Antibody variants against a Campylobacterales DUF904 domain-containing protein

The starting design is an antibody Fv that sits against a largely helical surface of a DUF904 domain-containing protein from Campylobacterales. All structures are computed, and every outcome describes the predicted quality of an interface, untested by experiment.

Target sequence: MSETMINNQEKIAKINKKIEELLVQYRLKHDELELSTEEWDIGEIQEDLSNYTKEINKLKREIHNLKSVA

Starting design: VH: QVQLQESGPGLVKPSETLSLTCTVSGFKIGIVDWHWVRQAPGKGLEWLGVISMFDGTQYNTPFTSRLTISVDTSKNQFSLKLSSVTAADTAVYYCARGLELLKEHWGQGTLVTVSS VL: EIVLTQSPDFQSVTPKEKVTITCRASQSVSDRLHWYQQKPDQSPKLLIKHASTLVSGIPSRFSGSGSGTDFTLTINSLEAEDAATYYCQQSYSLPATFGQGTKLEIK

In silico complex, binder last:
């Protein structure tokens, strides 16, 4: 395994850890949605979920790019 | 507050395509996973597939050649097309939402009968 | 594909009694096992997620236990409205699979 591949594996491991942390927060926020009854609260919770989704997908794209670079 | 409603023809002829739509209200379609599940009369539940926000569309193995699940974000709808149907495809069809493969909320279901 | 086998297929029970339904997976699903209740002509309703977590709004007489391959749903003091068909479902791997169901009737 080349030195570049080893460095990319270390970066990927850090990004995966961040994704896991964001997924924990995402699941907690989703649980809040199941308890909410106010329309404005539901809208704010959905915006938070959307932001977590966007951030997680951005990090997944970074991993894909790191795996593609030789 | 979140409502899921299946719609489409209740009767489909053999060899034709079964087409259903799930209309979602009170929730953005692109922030959770969306499923189709069916239940033949008097039988158990059978998972058909999912549109996942992180992992794309996944189908149950027996359906990979006949099933298409798609989303229309502008209408906040997702749909099912099942081609080449037979009497074995007669079932109540449910749409559902959840996280990962867990189905937390279900539509009311719509019966589709495949008959000549 | 992971096969889930429920036991019993059918049970007729007296109100106030304790009811136990089991689900056995053909391979480990960790804690990714969930329980649904389906009353006649209704959609399934999630009762227990991740083996033992009671869903908000579900009566506390319902509980779940187990991990790996052997799981149990318990109704501690049966109520008349608990007459339904119960399904387990695994979310460990694709495809998502359900048990064959357990129909519970009131004597």
């Amino acid at each position: 395994m080349s030195e570049t591949m080893i460095n990319n594996q270390e970066k990927i491991a850090k990004i995966n850890k961040k994704i896991e942390e964001l997924l924990v927060q995402y699941r907690l926020k989703h649980d809040e949605l199941e308890l909410s009854t106010e329309e404005w609260d539901i809208g704010e919770i959905q915006e938070d979920l959307s932001n977590y989704t966007k951030e997680i997908n951005k990090l997944k794209r970074e991993i894909h790019n790191l795996k593609s670079v030789a | 507050q979140v409502q899921l409603q299946e719609s489409g023809p209740g009767l489909v002829k053999p060899s034709e395509t079964l087409s259903l739509t799930c209309t979602v209200s009170g929730f953005k379609i692109g922030i959770v996973d969306w499923h189709w599940v069916r239940q033949a009369p008097g039988k158990g539940l059978e998972w058909l597939g999912v549109i996942s926000m992180f992992d794309g569309t996944q189908y149950n193995t027996p359906f990979t050649s006949r099933l298409t699940i798609s989303v229309d974000t502008s209408k906040n709808q997702f749909s099912l097309k099942l081609s080449s149907v037979t009497a074995a495809d007669t079932a109540v069809y449910y749409c559902a939402r959840g996280l990962e493969l867990l189905k937390e909320h279900w539509g009311q279901g719509t019966l589709v009968t495949v008959s000549s | 594909e992971i096969v889930l086998t429920q036991s019993p297929d059918f049970q007729s029970v007296t109100p106030k009694e304790k009811v136990t339904i089991t689900c056995r997976a053909s391979q480990s699903v960790s804690d990714r096992l969930h329980w649904y209740q389906q009353k006649p002509d209704q959609s399934p309703k999630l009762l227990i997620k991740h083996a033992s977590t009671l869903v908000s709004g579900i009566p506390s007489r319902f509980s779940g236990s187990g991990s790996g391959t052997d799981f149990t749903l318990t109704i501690n003091s049966l109520e008349a409205e608990d007459a339904a068909t119960y399904y387990c479902q695994q979310s460990y791997s694709l495809p998502a699979t359900f048990g064959q169901g357990t129909k519970l009737e009131i004597k």

Numbering is sequential along each chain. Antibody residues are marked heavy or light, and the rest belong to the target.

In CDR-H1, heavy Phe27 lies against Leu33 and Gln46, and heavy Ile31 against Gln46, Leu49 and Ser50. In CDR-H2, heavy Phe54 covers a patch around Ile56. In CDR-H3, heavy Leu99 meets Tyr26, Arg27 and His30. Salt bridges join heavy Arg97 to Glu34, heavy Glu100 to Arg27, heavy Lys28 to Glu47 and light Lys49 to Asp31. Each trial modifies the baseline, the best design so far, and is compared with it.

Trial 1. What does heavy H105N do?

Result: Predicted affinity is about the same, and the baseline stays. Histidine hydrogen-bonds to Glu34, whereas asparagine makes no steady contact. Glu34 also trades its salt bridge with heavy Arg97 for one with light Lys49, which may offset the loss.

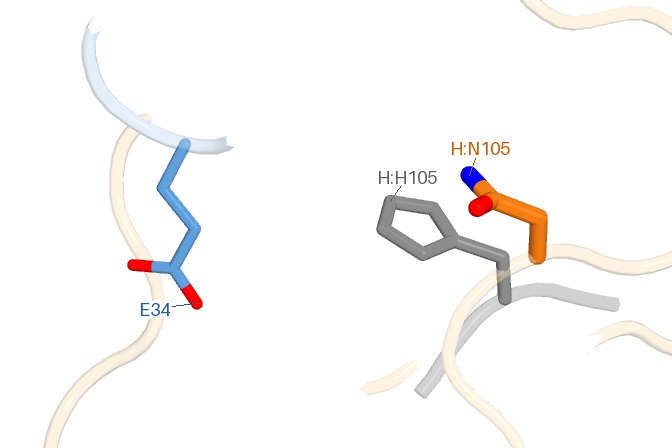
Heavy H105N beside target Glu34, with the old side chain gray, the new one orange and the target blue. The close-ups each come from a single predicted structure, whose polar contacts are dashed; some don't hold up in repeat predictions, and the text doesn't count them.

Trial 2. How does heavy M53P fare?

Result: It is predicted to improve binding and joins the baseline. Methionine's packing against Tyr26 and Thr53 gives way to a backbone hydrogen bond with Asn57. Proline's ring may hold the loop in a suitable shape.

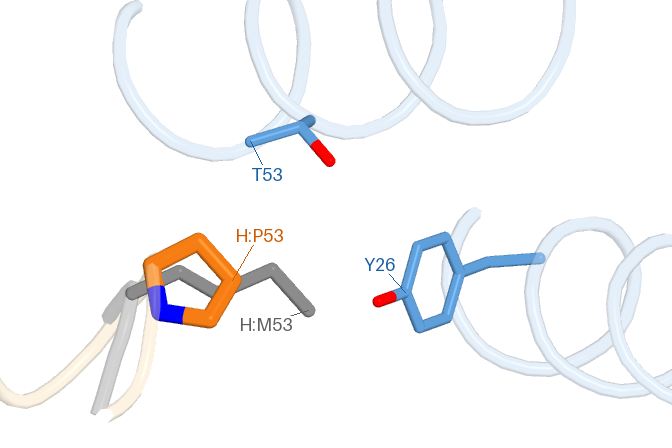
Heavy M53P with target Tyr26 and Thr53.

Trial 3. What follows from heavy V32L/D55Y?

Result: The variant is predicted to bind more tightly, and both replacements are kept. Leucine retains valine's contact with His30 and adds packing and a backbone hydrogen bond with Tyr26, although several backbone bonds disappear elsewhere. Aspartate only grazes Lys60, and tyrosine finds no steady partner. Leucine's longer reach is a plausible cause, but it is not tested alone.

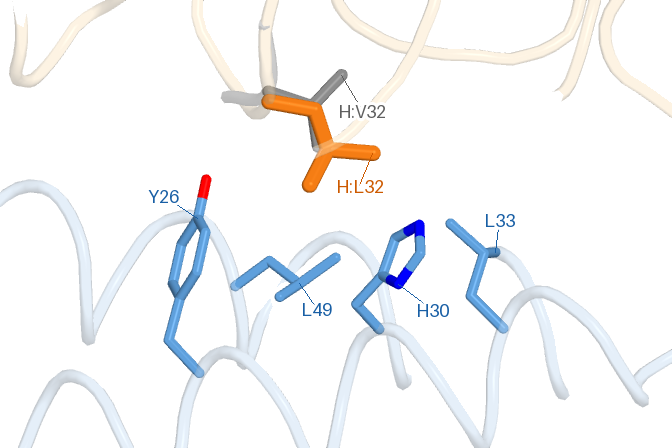
Heavy V32L with target Tyr26, His30, Leu33 and Leu49.

Trial 4. What happens with heavy I31Q/E100W?

Result: Predicted affinity is far lower, and the baseline stays. The variant cannot be placed reliably, so its contacts are unknown. Glutamine puts a polar group where isoleucine meets Gln46, Leu49 and Ser50, and tryptophan cannot form glutamate's salt bridge with Arg27. Either could be responsible.

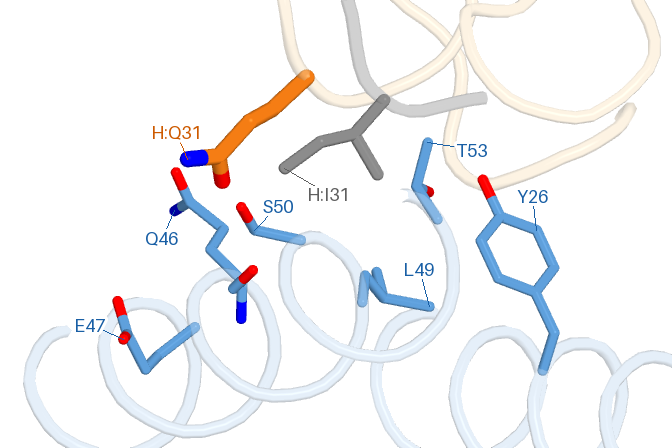
Heavy I31Q near target Gln46, Leu49 and Ser50.

Trial 5. How does heavy L32G/E100D/E104D compare?

Result: It is expected to be a much weaker binder, with no dependable placement, and is dropped. Glycine removes the side chain lying against Tyr26 and His30. The aspartates keep their charge but may fall short of Arg27 and Glu34, which the longer glutamates touch.

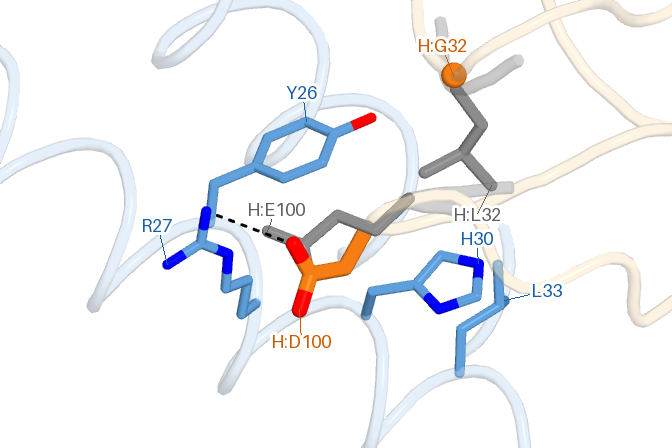
Heavy L32G/E100D with target Tyr26, Arg27, His30 and Leu33.

Trial 6. What is the effect of heavy K28P/S52G/P53V?

Result: The set is predicted to impair binding severely and is discarded, its position on the target uncertain. In the baseline, heavy Lys28 touches Gln46 and bonds to it through the backbone, heavy Pro53 meets Thr53, and heavy Ser52 has no steady contact. The new proline, lacking a backbone NH, might disrupt the Gln46 bond, while the other replacements could loosen CDR-H2.

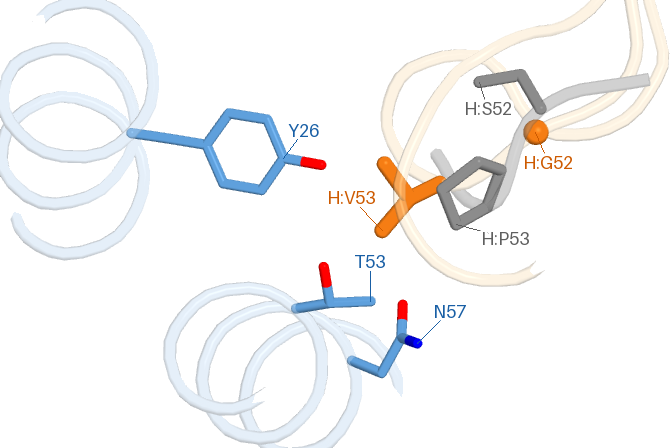
Heavy S52G/P53V with target Tyr26, Thr53 and Asn57.

Trial 7. What does heavy F27H/R97K/L99F do?

Result: Predicted affinity is higher, making this the baseline. Histidine keeps the Leu33 contact but loses Gln46, and lysine preserves the Glu34 salt bridge. Heavy Phe99 meets Tyr26, Arg27 and His30 as leucine does, and its ring may suit those flat side chains better. Hydrogen bonds to Asn57 and His30 also appear as heavy Leu32 loses Tyr26, so the credit cannot be assigned.

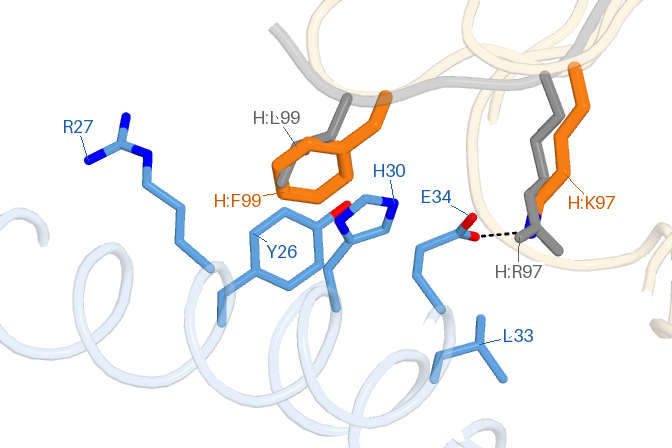
Heavy R97K/L99F near target Tyr26, Arg27, His30 and Glu34.

Trial 8. How does heavy H27F/K28P/F99L fare?

Result: It is predicted to bind far more weakly and is set aside without a trustworthy bound structure. Phenylalanine near Leu33 and leucine near Tyr26 both occur in earlier baselines. Suspicion therefore falls on heavy Pro28, shared with trial 6, which replaces a partner of Gln46.

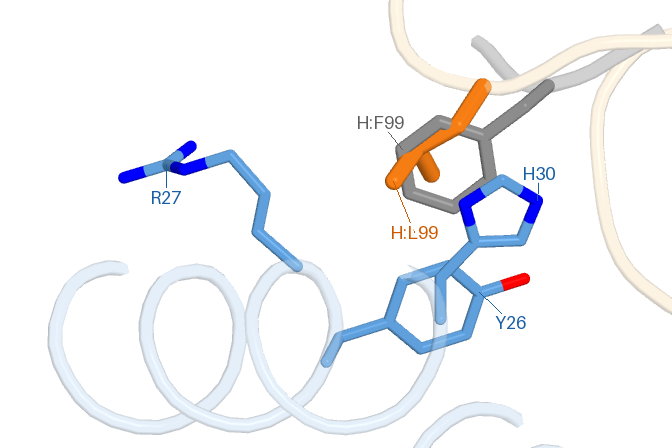
Heavy F99L with target Tyr26, Arg27 and His30.

Trial 9. What follows from heavy H27F/K97R/K103I?

Result: This is expected to be a stronger binder and becomes the baseline. Phenylalanine touches Gln46 as well as Leu33, and arginine takes over lysine's bridge to Glu34. Neither residue at heavy position 103 contacts the target steadily. The regained packing may help, though the replacements are not separated.

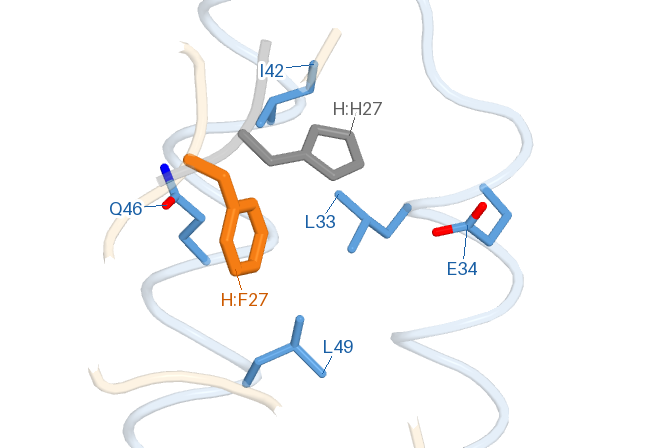
Heavy H27F near target Leu33, Ile42, Gln46 and Leu49.

Trial 10. What happens with heavy F27R/E100D/E104R?

Result: Predicted affinity is much lower, no reliable arrangement emerges, and the baseline holds. Possible costs include a charge beside nonpolar Leu33, a shorter reach toward Arg27, and loss of the glutamate that hydrogen-bonds to His30.

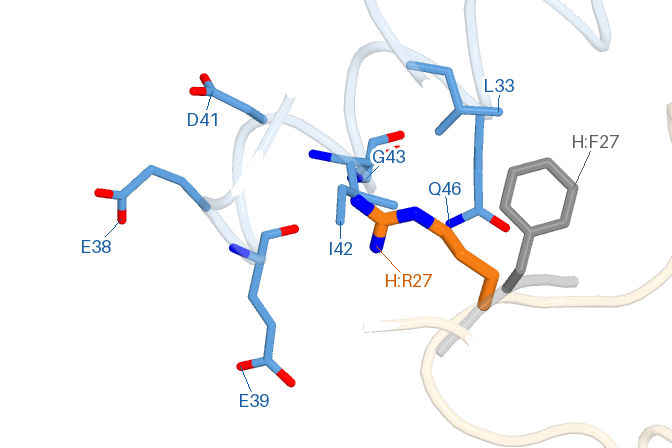
Heavy F27R, laid onto the earlier design's pose, near target Leu33, Ile42 and Gln46.

Trial 11. How does heavy F27L compare?

Result: It is predicted to impair binding and is not kept. Leucine touches Leu33 and Gln46 just as phenylalanine does, so the contacts alone do not explain this. The broader ring may fill the space better.

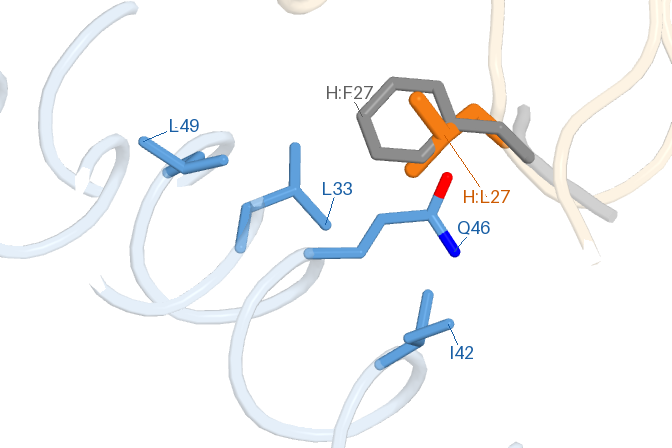
Heavy F27L with target Leu33, Ile42, Gln46 and Leu49.

Trial 12. What does heavy E104L/H105K do?

Result: The pair is predicted to bind more weakly, leaving the baseline unchanged. Leucine gives up glutamate's hydrogen bond to His30 and only brushes His30 and Glu34. Lysine loses histidine's bond and packing with Glu34, forming no steady salt bridge despite its complementary charge.

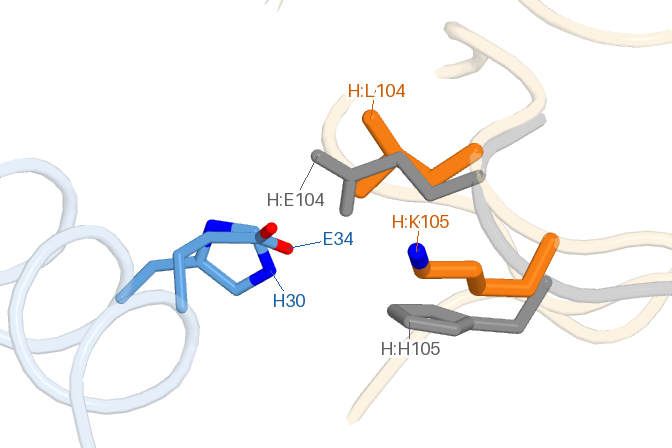
Heavy E104L/H105K with target His30 and Glu34.

Trial 13. What is the effect of heavy F54L/R97F/E100Y?

Result: The variant is expected to be a far weaker binder and is dropped. Neither new aromatic residue finds a steady partner, and the salt bridges to Glu34 and Arg27 vanish, plausibly the main cost. Heavy Leu54 keeps Tyr26, Thr53 and Ile56, exchanging Asn57 packing for a backbone bond with Lys60. Heavy His105 also loses Glu34.

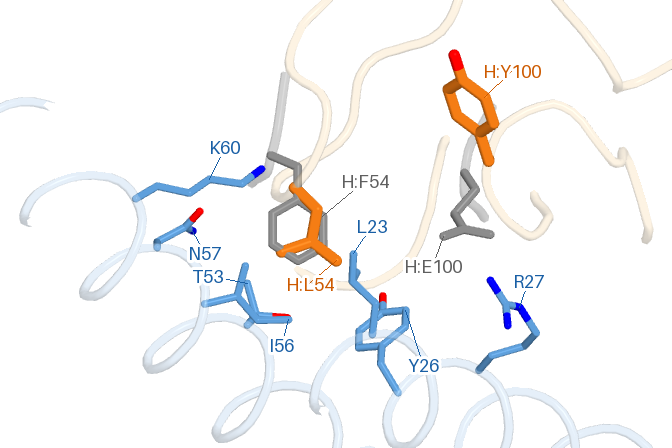
Heavy F54L/E100Y near target Tyr26, Arg27, Ile56 and Lys60.

Trial 14. How does heavy E104L fare alone?

Result: Predicted affinity is lower, so glutamate stays. Leucine removes a negative charge near Glu34 but cannot hydrogen-bond to His30, and some packing with Gln46 and Asn57 is lost elsewhere. The bond seems to outweigh the repulsion.

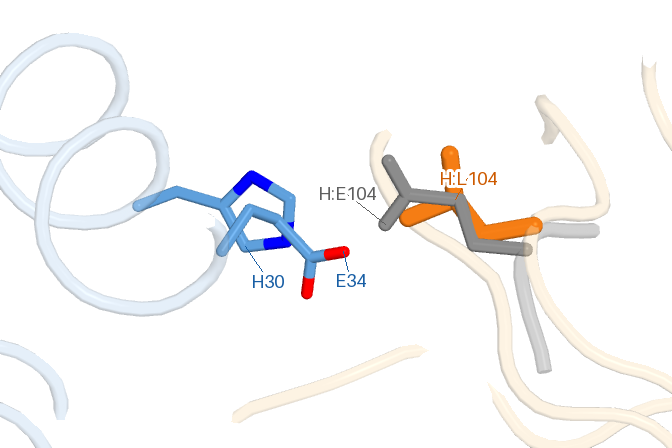
Heavy E104L with target His30 and Glu34.

Trial 15. What follows from heavy P53A/F54L/F99V?

Result: These replacements are predicted to impair binding, and none is kept. Alanine retains the Asn57 backbone bond but loses Thr53, leucine loses Asn57 while gaining a backbone bond with Lys60, and valine no longer reaches Arg27. The smaller side chains probably cover the helices less fully.

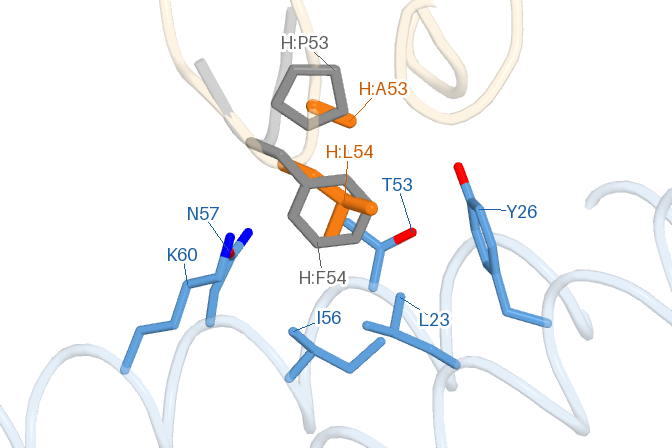
Heavy P53A/F54L near target Thr53, Ile56, Asn57 and Lys60.

Trial 16. What happens with heavy F27D/P53G?

Result: It is predicted to bind much more weakly and is discarded, with its placement unresolved. Aspartate would bring charge to the Leu33 patch that phenylalanine covers, while glycine gives up proline's rigidity and the ring that touches Thr53. Both may contribute.

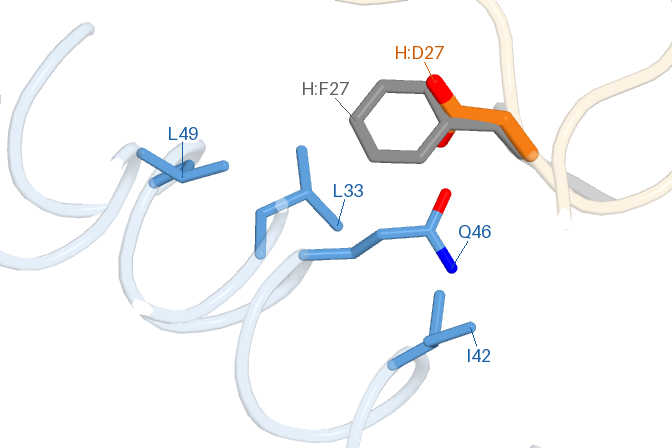
Heavy F27D, laid onto the earlier design's pose, with target Leu33, Ile42, Gln46 and Leu49.

Trial 17. How does heavy F27I compare?

Result: Predicted affinity is far lower, and phenylalanine stays. Isoleucine still touches Leu33 and Gln46, so the contacts leave the large drop unexplained. Branching close to the backbone may fit less well than either leucine's shape or a flat ring.

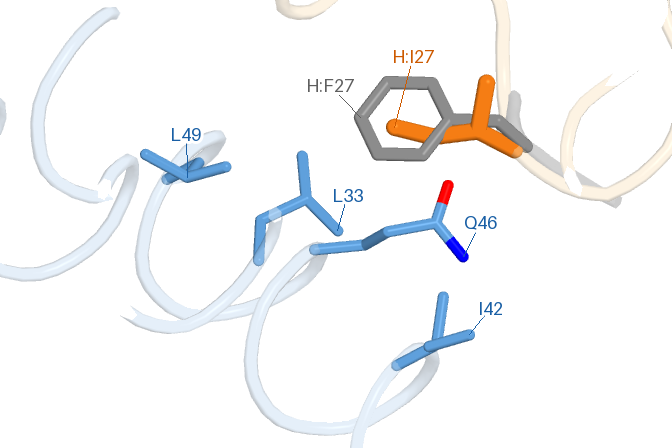
Heavy F27I with target Leu33, Ile42, Gln46 and Leu49.

The best design overall comes from trial 9. It differs from the start by heavy V32L/M53P/D55Y/L99F/K103I and is predicted to bind far more tightly, with a confidently modelled interface.

Final design: VH: QVQLQESGPGLVKPSETLSLTCTVSGFKIGILDWHWVRQAPGKGLEWLGVISPFYGTQYNTPFTSRLTISVDTSKNQFSLKLSSVTAADTAVYYCARGFELLIEHWGQGTLVTVSS VL: EIVLTQSPDFQSVTPKEKVTITCRASQSVSDRLHWYQQKPDQSPKLLIKHASTLVSGIPSRFSGSGSGTDFTLTINSLEAEDAATYYCQQSYSLPATFGQGTKLEIK

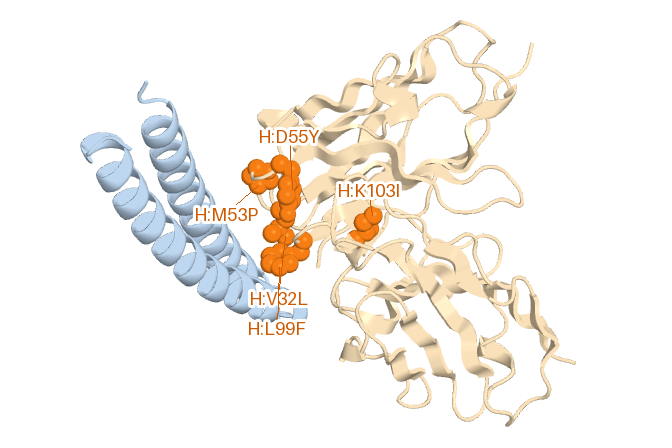
The final complex, with the target pale blue, the binder pale orange and side chains that differ from the start as orange spheres.

Against this target, the predictions favor broad heavy-chain packing: heavy Phe27 on Leu33 and Gln46, heavy Ile31 by Leu49, heavy Phe54 around Ile56, and heavy Phe99 across Tyr26, Arg27 and His30. They also favor polar partners: heavy Arg97 for Glu34, heavy Glu100 for Arg27 and heavy Glu104 for His30. Single replacements support heavy Phe27, heavy Glu104 and the rigid heavy Pro53, and show that heavy position 105 tolerates asparagine in the starting design. The other preferences are inferred from combined changes. The predictions argue against aliphatic or charged residues at heavy position 27, proline at heavy position 28, shrinking several packing side chains together, and trading the salt bridges for aromatic bulk.